# Nanobody design against a DUF2442 domain-containing protein from Coriobacteriia

Target sequence: MAVPEWVVREAAPHEDYTIELVFADGQHRVFDAAPLLEESFYKPLRQLPRFLSARVECGTVVWDDDLDIAPETLYERSRVA

Starting nanobody, numbered sequentially along the chain: QVQLQESGGGLVQAGGSLRLSCAASGGTSSILVVGWFRQAPGKEREFVAASRRKGRTTYYADSVRGRFTISRDNAKNTVYLEMNSLKPEDTAVYYCAAITSPYADPFLEEDYDFWGQGTQVTVSS

All structures and binding changes here are computed predictions, with no measurement to confirm them.

## CDR2 and neighbouring loops

Round 1 swaps R to K at position 52 in CDR2 and D to E at position 105 in CDR3. Predicted affinity falls. Binder R52 forms salt bridges with target E57 and D68, whereas lysine bridges only to E57. Binder E105 keeps the bridge to target R9 but leaves V3. Either loss could matter, and the starting design remains the incumbent.

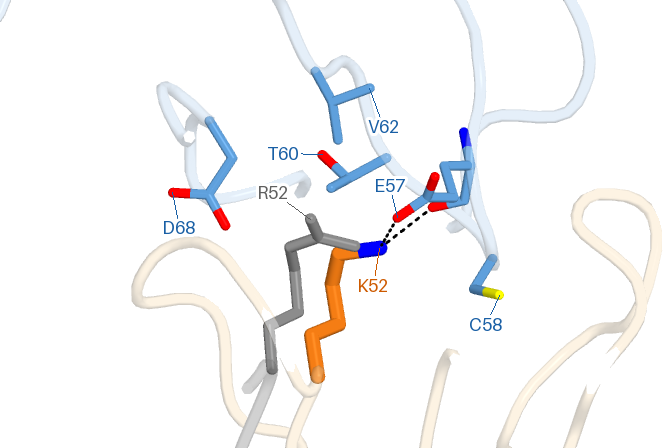
R to K at position 52, with the old side chain gray, the new one orange, and target residues including E57 and D68 blue. Throughout, dashed lines are the polar contacts of just the one model drawn; the text follows the consensus of the predictions, so the two can differ.

Round 2 combines R to K at position 56 in CDR2 with two CDR3 swaps, I to N at position 99 and F to S at position 107. The set is predicted to impair binding and is dropped. Binder F107 lies against target M1, P4, W6 and V7, while serine reaches only P4. Uncovering this nonpolar patch is a plausible cost, though binder K56 also gives up a salt bridge to target E39.

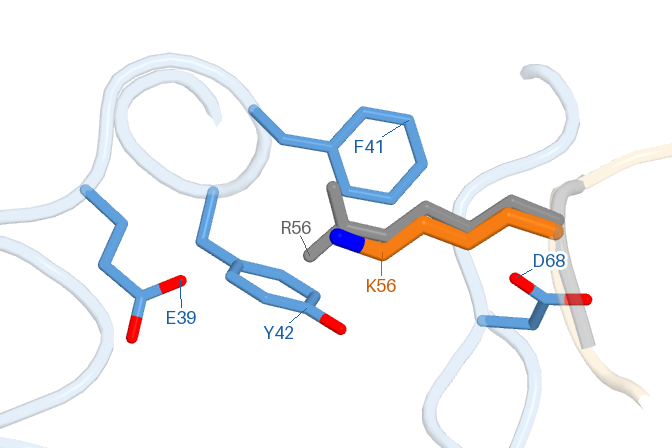
R to K at position 56, beside target E39, F41 and D68.

Round 3 swaps R to T at position 56, and the modelled interface improves. Threonine gives up target E39 and F41 but adds a hydrogen bond to target D68, alongside the one from its backbone. Binder R52 also settles against D68, and binder T57 against target T60. A short polar side chain seems to suit this spot, and T56 joins the incumbent.

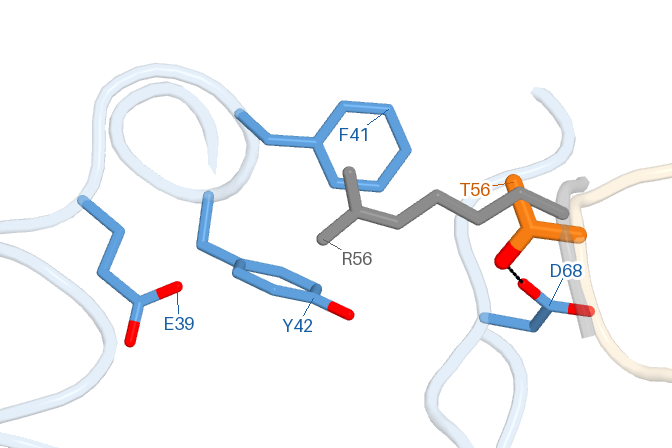
R to T at position 56, with target E39, F41 and D68.

Round 4 pairs L to R at position 32 in CDR1 with T to N at position 57 in CDR2. Predicted affinity falls sharply, so neither is kept. Binder R32 trades packing on target E57 and C58 for a salt bridge to E57. Binder N57 still bonds to the backbone of target I69 but loses T60 and D68. The new charge pair apparently cannot repay these losses.

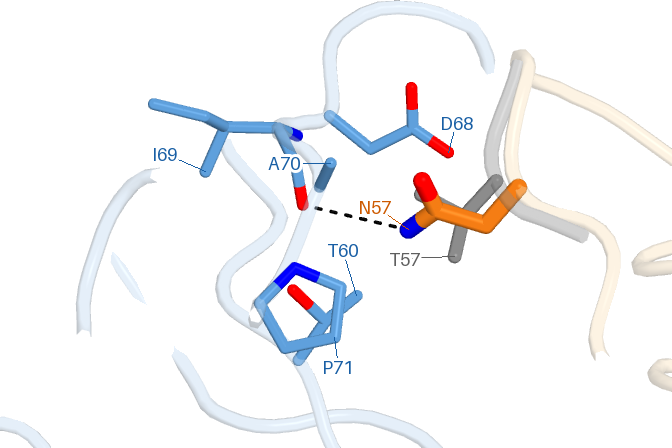
T to N at position 57, near target T60, D68 and I69.

Round 5, T to A at position 56, is predicted to diminish binding. Alanine preserves the backbone hydrogen bond to target D68 but has no hydroxyl for the side-chain bond, and binder R52 stops packing on D68. This suggests that the hydroxyl is useful, and T56 stays.

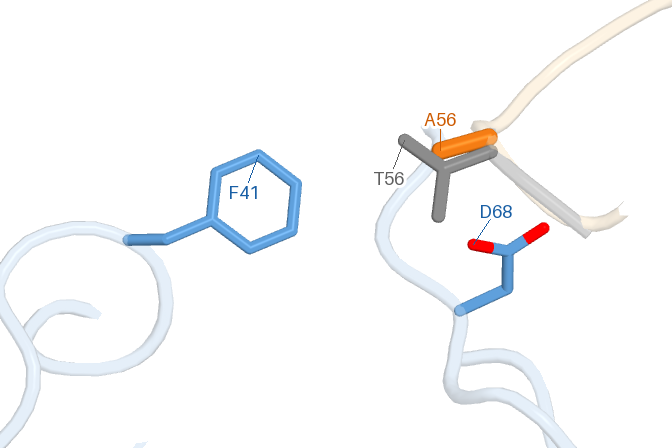
T to A at position 56, with target F41 and D68.

Round 6 tries T to R at position 56 with A to P at position 104 in CDR3. The modelled interface deteriorates markedly. Arginine regains target F41 at the expense of the side-chain bond to D68. Proline engages target C58, but binder L32 loses both E57 and C58, perhaps because a stiffer CDR3 shifts the fit. The incumbent stands.

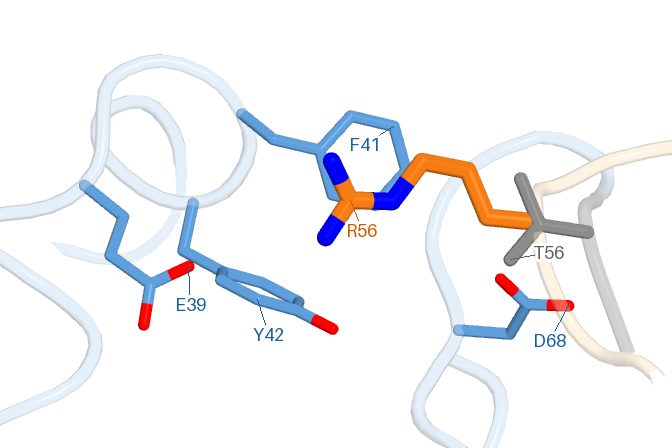
T to R at position 56, near target E39, F41 and D68.

Round 7 swaps K to H at position 54 in CDR2, leaving predicted affinity essentially unchanged. Both side chains rest against target D66, so a full positive charge seems unnecessary here. The incumbent keeps K54.

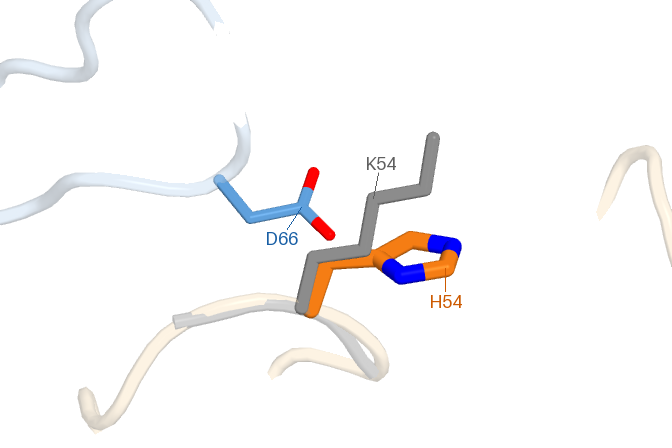
K to H at position 54, beside target D66.

## The target's N-terminal patch and central surface

Round 8, F to L at position 107, is predicted to impair binding severely. Leucine still touches target P4, W6 and V7 but misses M1, while binder D105 and L108 both lose target V3. Being hydrophobic is apparently not enough, and the patch seems to need the broad ring of F107, which stays.

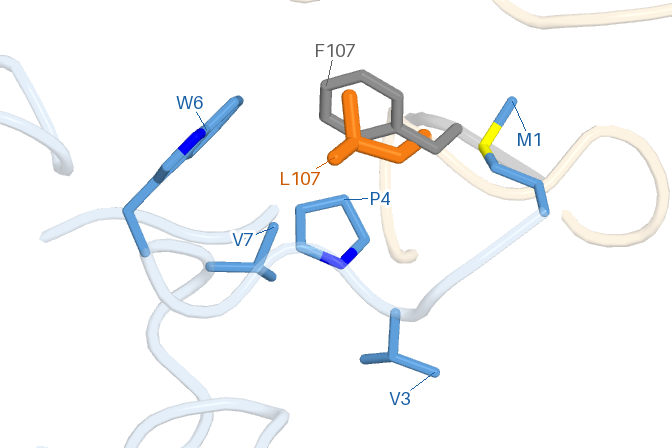
F to L at position 107, among target M1, V3, P4, W6 and V7.

Round 9 swaps G to R at position 55 in CDR2, and predicted affinity falls steeply. Glycine only grazes the target. Arginine bridges to target E57 and packs on V62, D66 and D68, but also approaches the target's own R55. Repulsion, or the loss of glycine's backbone freedom, may outweigh the added contacts. Glycine is retained.

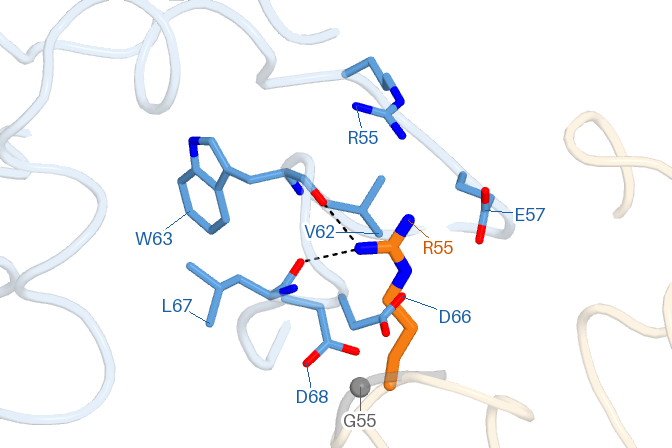
G to R at binder position 55, with target R55, E57, V62, D66 and D68.

With V to Y at position 33 in CDR1, round 10 is predicted to diminish binding. Tyrosine contacts target C58 as valine does, while binder T57 loses its hydrogen bond to the backbone of target I69. The ring may crowd CDR2, and it is not adopted.

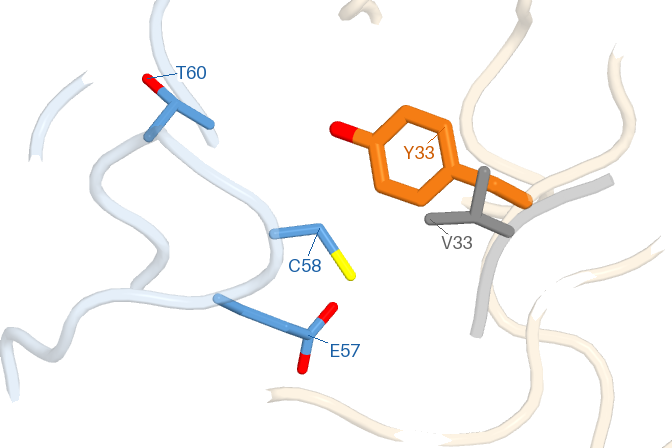
V to Y at position 33, near target E57, C58 and T60.

Round 11 tests L to Y at position 108 in CDR3, and the modelled interface deteriorates greatly. Either residue touches target V3, but elsewhere binder L32 leaves target E57 and binder R52 stops packing on target D68. These small shifts do not readily explain so large a drop. L108 stays.

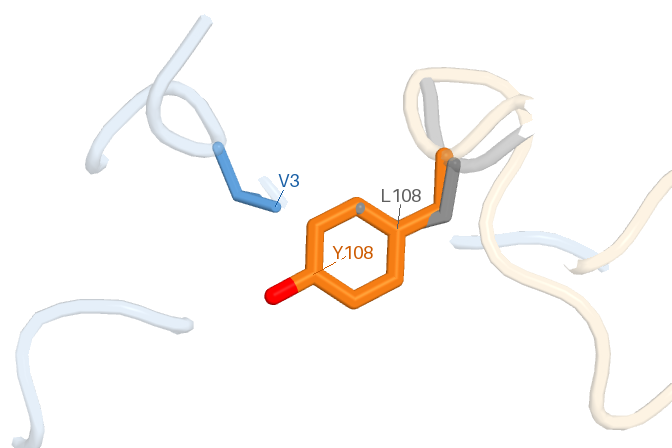
L to Y at position 108, beside target V3.

## The loops around target C58

Round 12 makes two swaps, Y to L at position 59 in CDR2 and P to L at position 102 in CDR3. Predicted affinity falls far below the incumbent's. Binder L59 still packs on target W6 and P71 but cannot make tyrosine's hydrogen bond to the C58 backbone. Binder L102 keeps its own backbone bond to C58 and adds contact with target E57. The missing hydroxyl is a plausible cause, though not an isolated one, and both swaps are discarded.

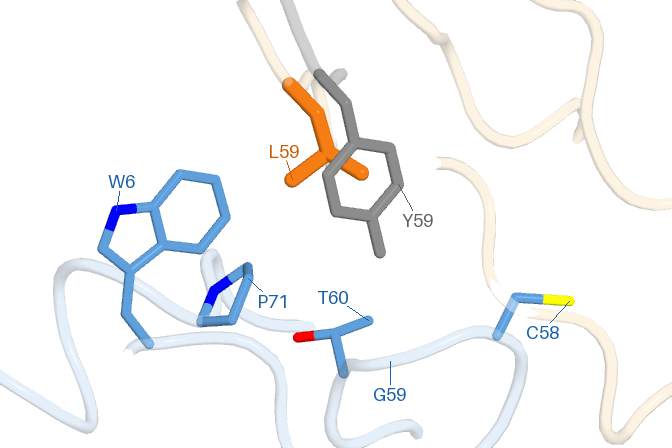
Y to L at position 59, with target W6, C58 and P71.

Round 13 combines P to G at position 102 with L to D at position 108. Together they are predicted to impair binding strongly. Glycine preserves the backbone bond to target C58, but aspartate leaves target V3 and finds no stable partner. A charge beside a nonpolar patch and a looser loop could each contribute. Neither swap is kept.

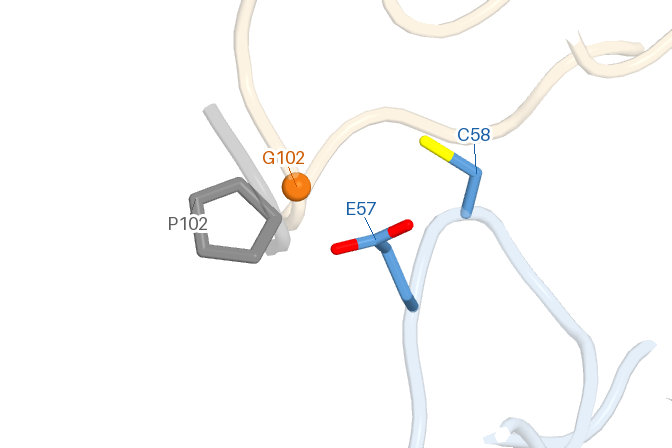
P to G at position 102, beside target E57 and C58.

Round 14 brings R to K at position 52, Y to W at position 59 and, in CDR3, S to R at position 101. The modelled interface deteriorates sharply. Lysine again lacks the bridge to target D68. Tryptophan gains target T60 but loses P71 and the bond to the C58 backbone, echoing round 12. Binder position 101 remains peripheral, and the incumbent is unchanged.

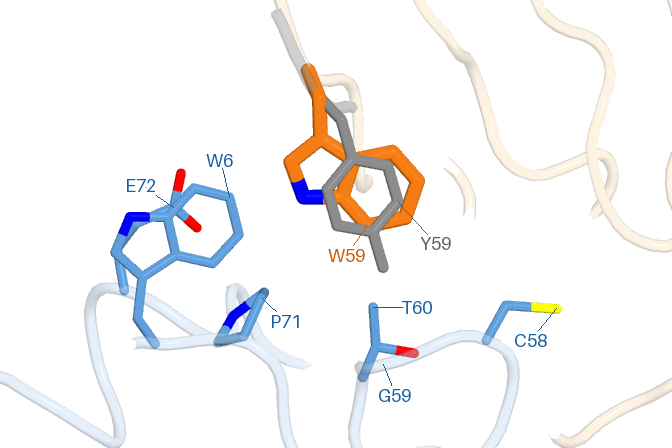
Y to W at position 59, among target W6, C58, T60 and P71.

Round 15 alters a stretch of CDR3: P to R at position 106, F to H at position 107 and L to R at position 108. Predicted affinity falls heavily, and the set is rejected. The original residues cover target C58 and the N-terminal patch, where polar replacements would plausibly fit poorly. The variant cannot be placed reliably on the target, so its contacts are unknown.

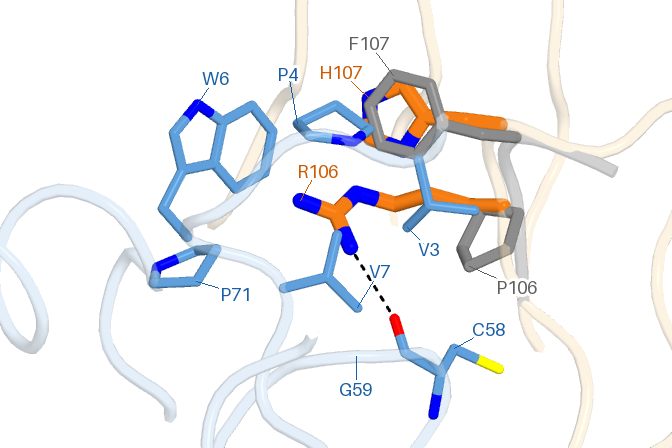
F to H at position 107 and P to R at position 106, with target P4, W6, V7 and C58.

Round 16 brings K to H at position 54, T to V at position 57 and P to E at position 102. The combination is predicted to boost binding. Valine, branched like threonine, loses the side-chain hydrogen bonds but packs on target T60, D68 and I69 and keeps the backbone bond to D68. Binder H54 still touches target D66, and binder E102 holds the backbone bond to target C58 despite the like charge of nearby E57. Better packing at position 57 may be responsible, but no variant isolates it. All three swaps enter the incumbent.

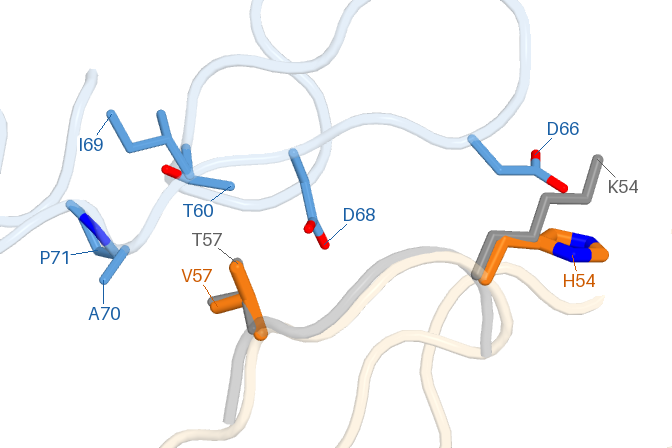
T to V at position 57 and K to H at position 54, with target T60, D66, D68 and I69.

Round 17 pairs I to F at position 99 with P to M at position 106, and is predicted to diminish binding greatly. Both new side chains press on target C58, and methionine adds a backbone bond there and reaches T60. However, binder L32 loses target E57 and C58, and binder R52 loses its bridge to E57. The extra bulk in CDR3 seems to displace its neighbours, and the pair is dropped.

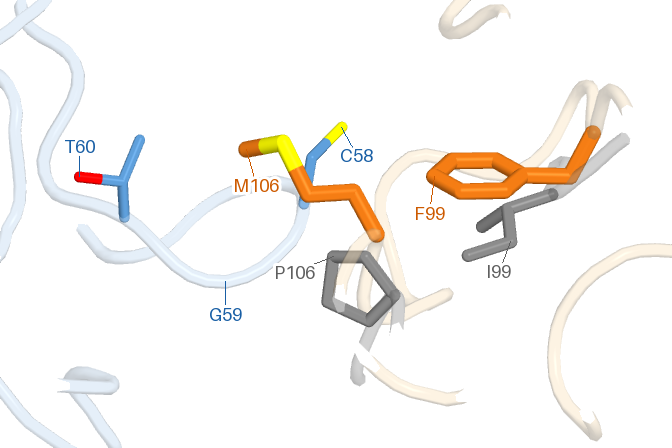
P to M at position 106 and I to F at position 99, near target C58, G59 and T60.

Round 18 tries V to I at position 33, G to D at position 55 and D to E at position 105. Predicted affinity falls steeply, leaving the incumbent in place. No dependable arrangement of the complex emerges, so contacts cannot explain the result. One possibility is that an acid at binder position 55 is repelled by target D66 and D68.

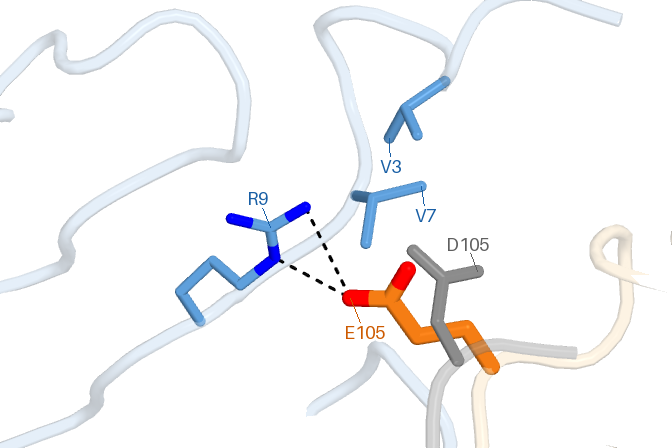
D to E at position 105, with target V3, V7 and R9.

Round 19 combines V to L at position 33 with R to L at position 52. Predicted affinity rises. Binder L52 gives up the salt bridges to target E57 and D68 and instead packs on C58 and D68. Binder L33 keeps contact with C58 as L32 loses it, and binder F107 gains target V3. Nonpolar packing around C58 can apparently replace the charge pairs, though the two swaps cannot be credited separately. Both are carried forward.

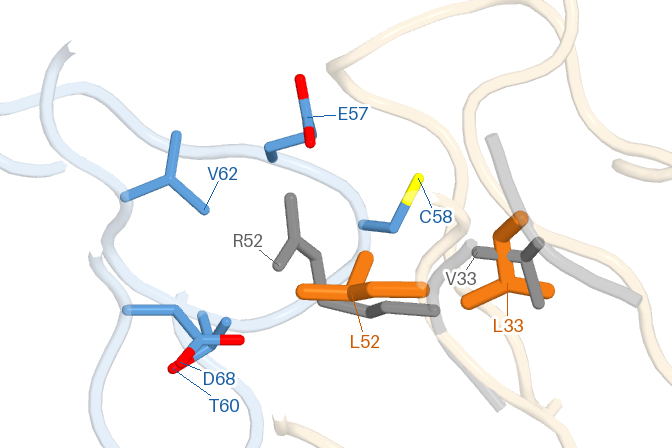
R to L at position 52 and V to L at position 33, with target E57, C58 and D68.

## The whole interface

The best design is the incumbent from round 19, predicted to bind far better than the start. It carries the new residues L33, L52, H54, T56, V57 and E102.

Final sequence: QVQLQESGGGLVQAGGSLRLSCAASGGTSSILLVGWFRQAPGKEREFVAASLRHGTVTYYADSVRGRFTISRDNAKNTVYLEMNSLKPEDTAVYYCAAITSEYADPFLEEDYDFWGQGTQVTVSS

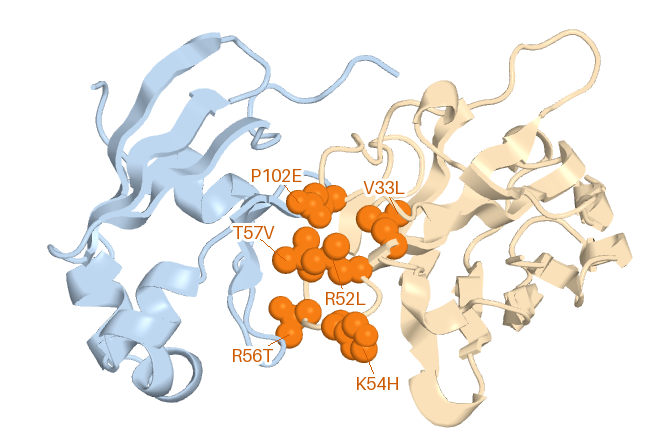
The final complex, with the target pale blue, the binder pale orange and side chains that differ from the start as orange spheres.

On the target's N-terminal patch, the predictions favor a broad nonpolar ring at binder position 107, flanked by aliphatic L108 on target V3 and acidic D105 paired with target R9. Around target C58, they favor moderately sized aliphatic residues at binder positions 33 and 52, together with P106 and the backbone hydrogen bond from position 102. Binder Y59 supplies both a ring for target W6 and P71 and a hydroxyl for the C58 backbone. Along target D68, they favor short branched side chains: threonine at binder position 56 and, in the combination tried, valine at 57.

The predictions argue against charge at binder positions 55 and 108, a smaller residue at 107, tyrosine at 33 or 108, and added bulk at 99 and 106 together. Although the site is rich in acidic residues, modelled binding gains more from close packing and well-placed hydrogen bonds than from extra arginines.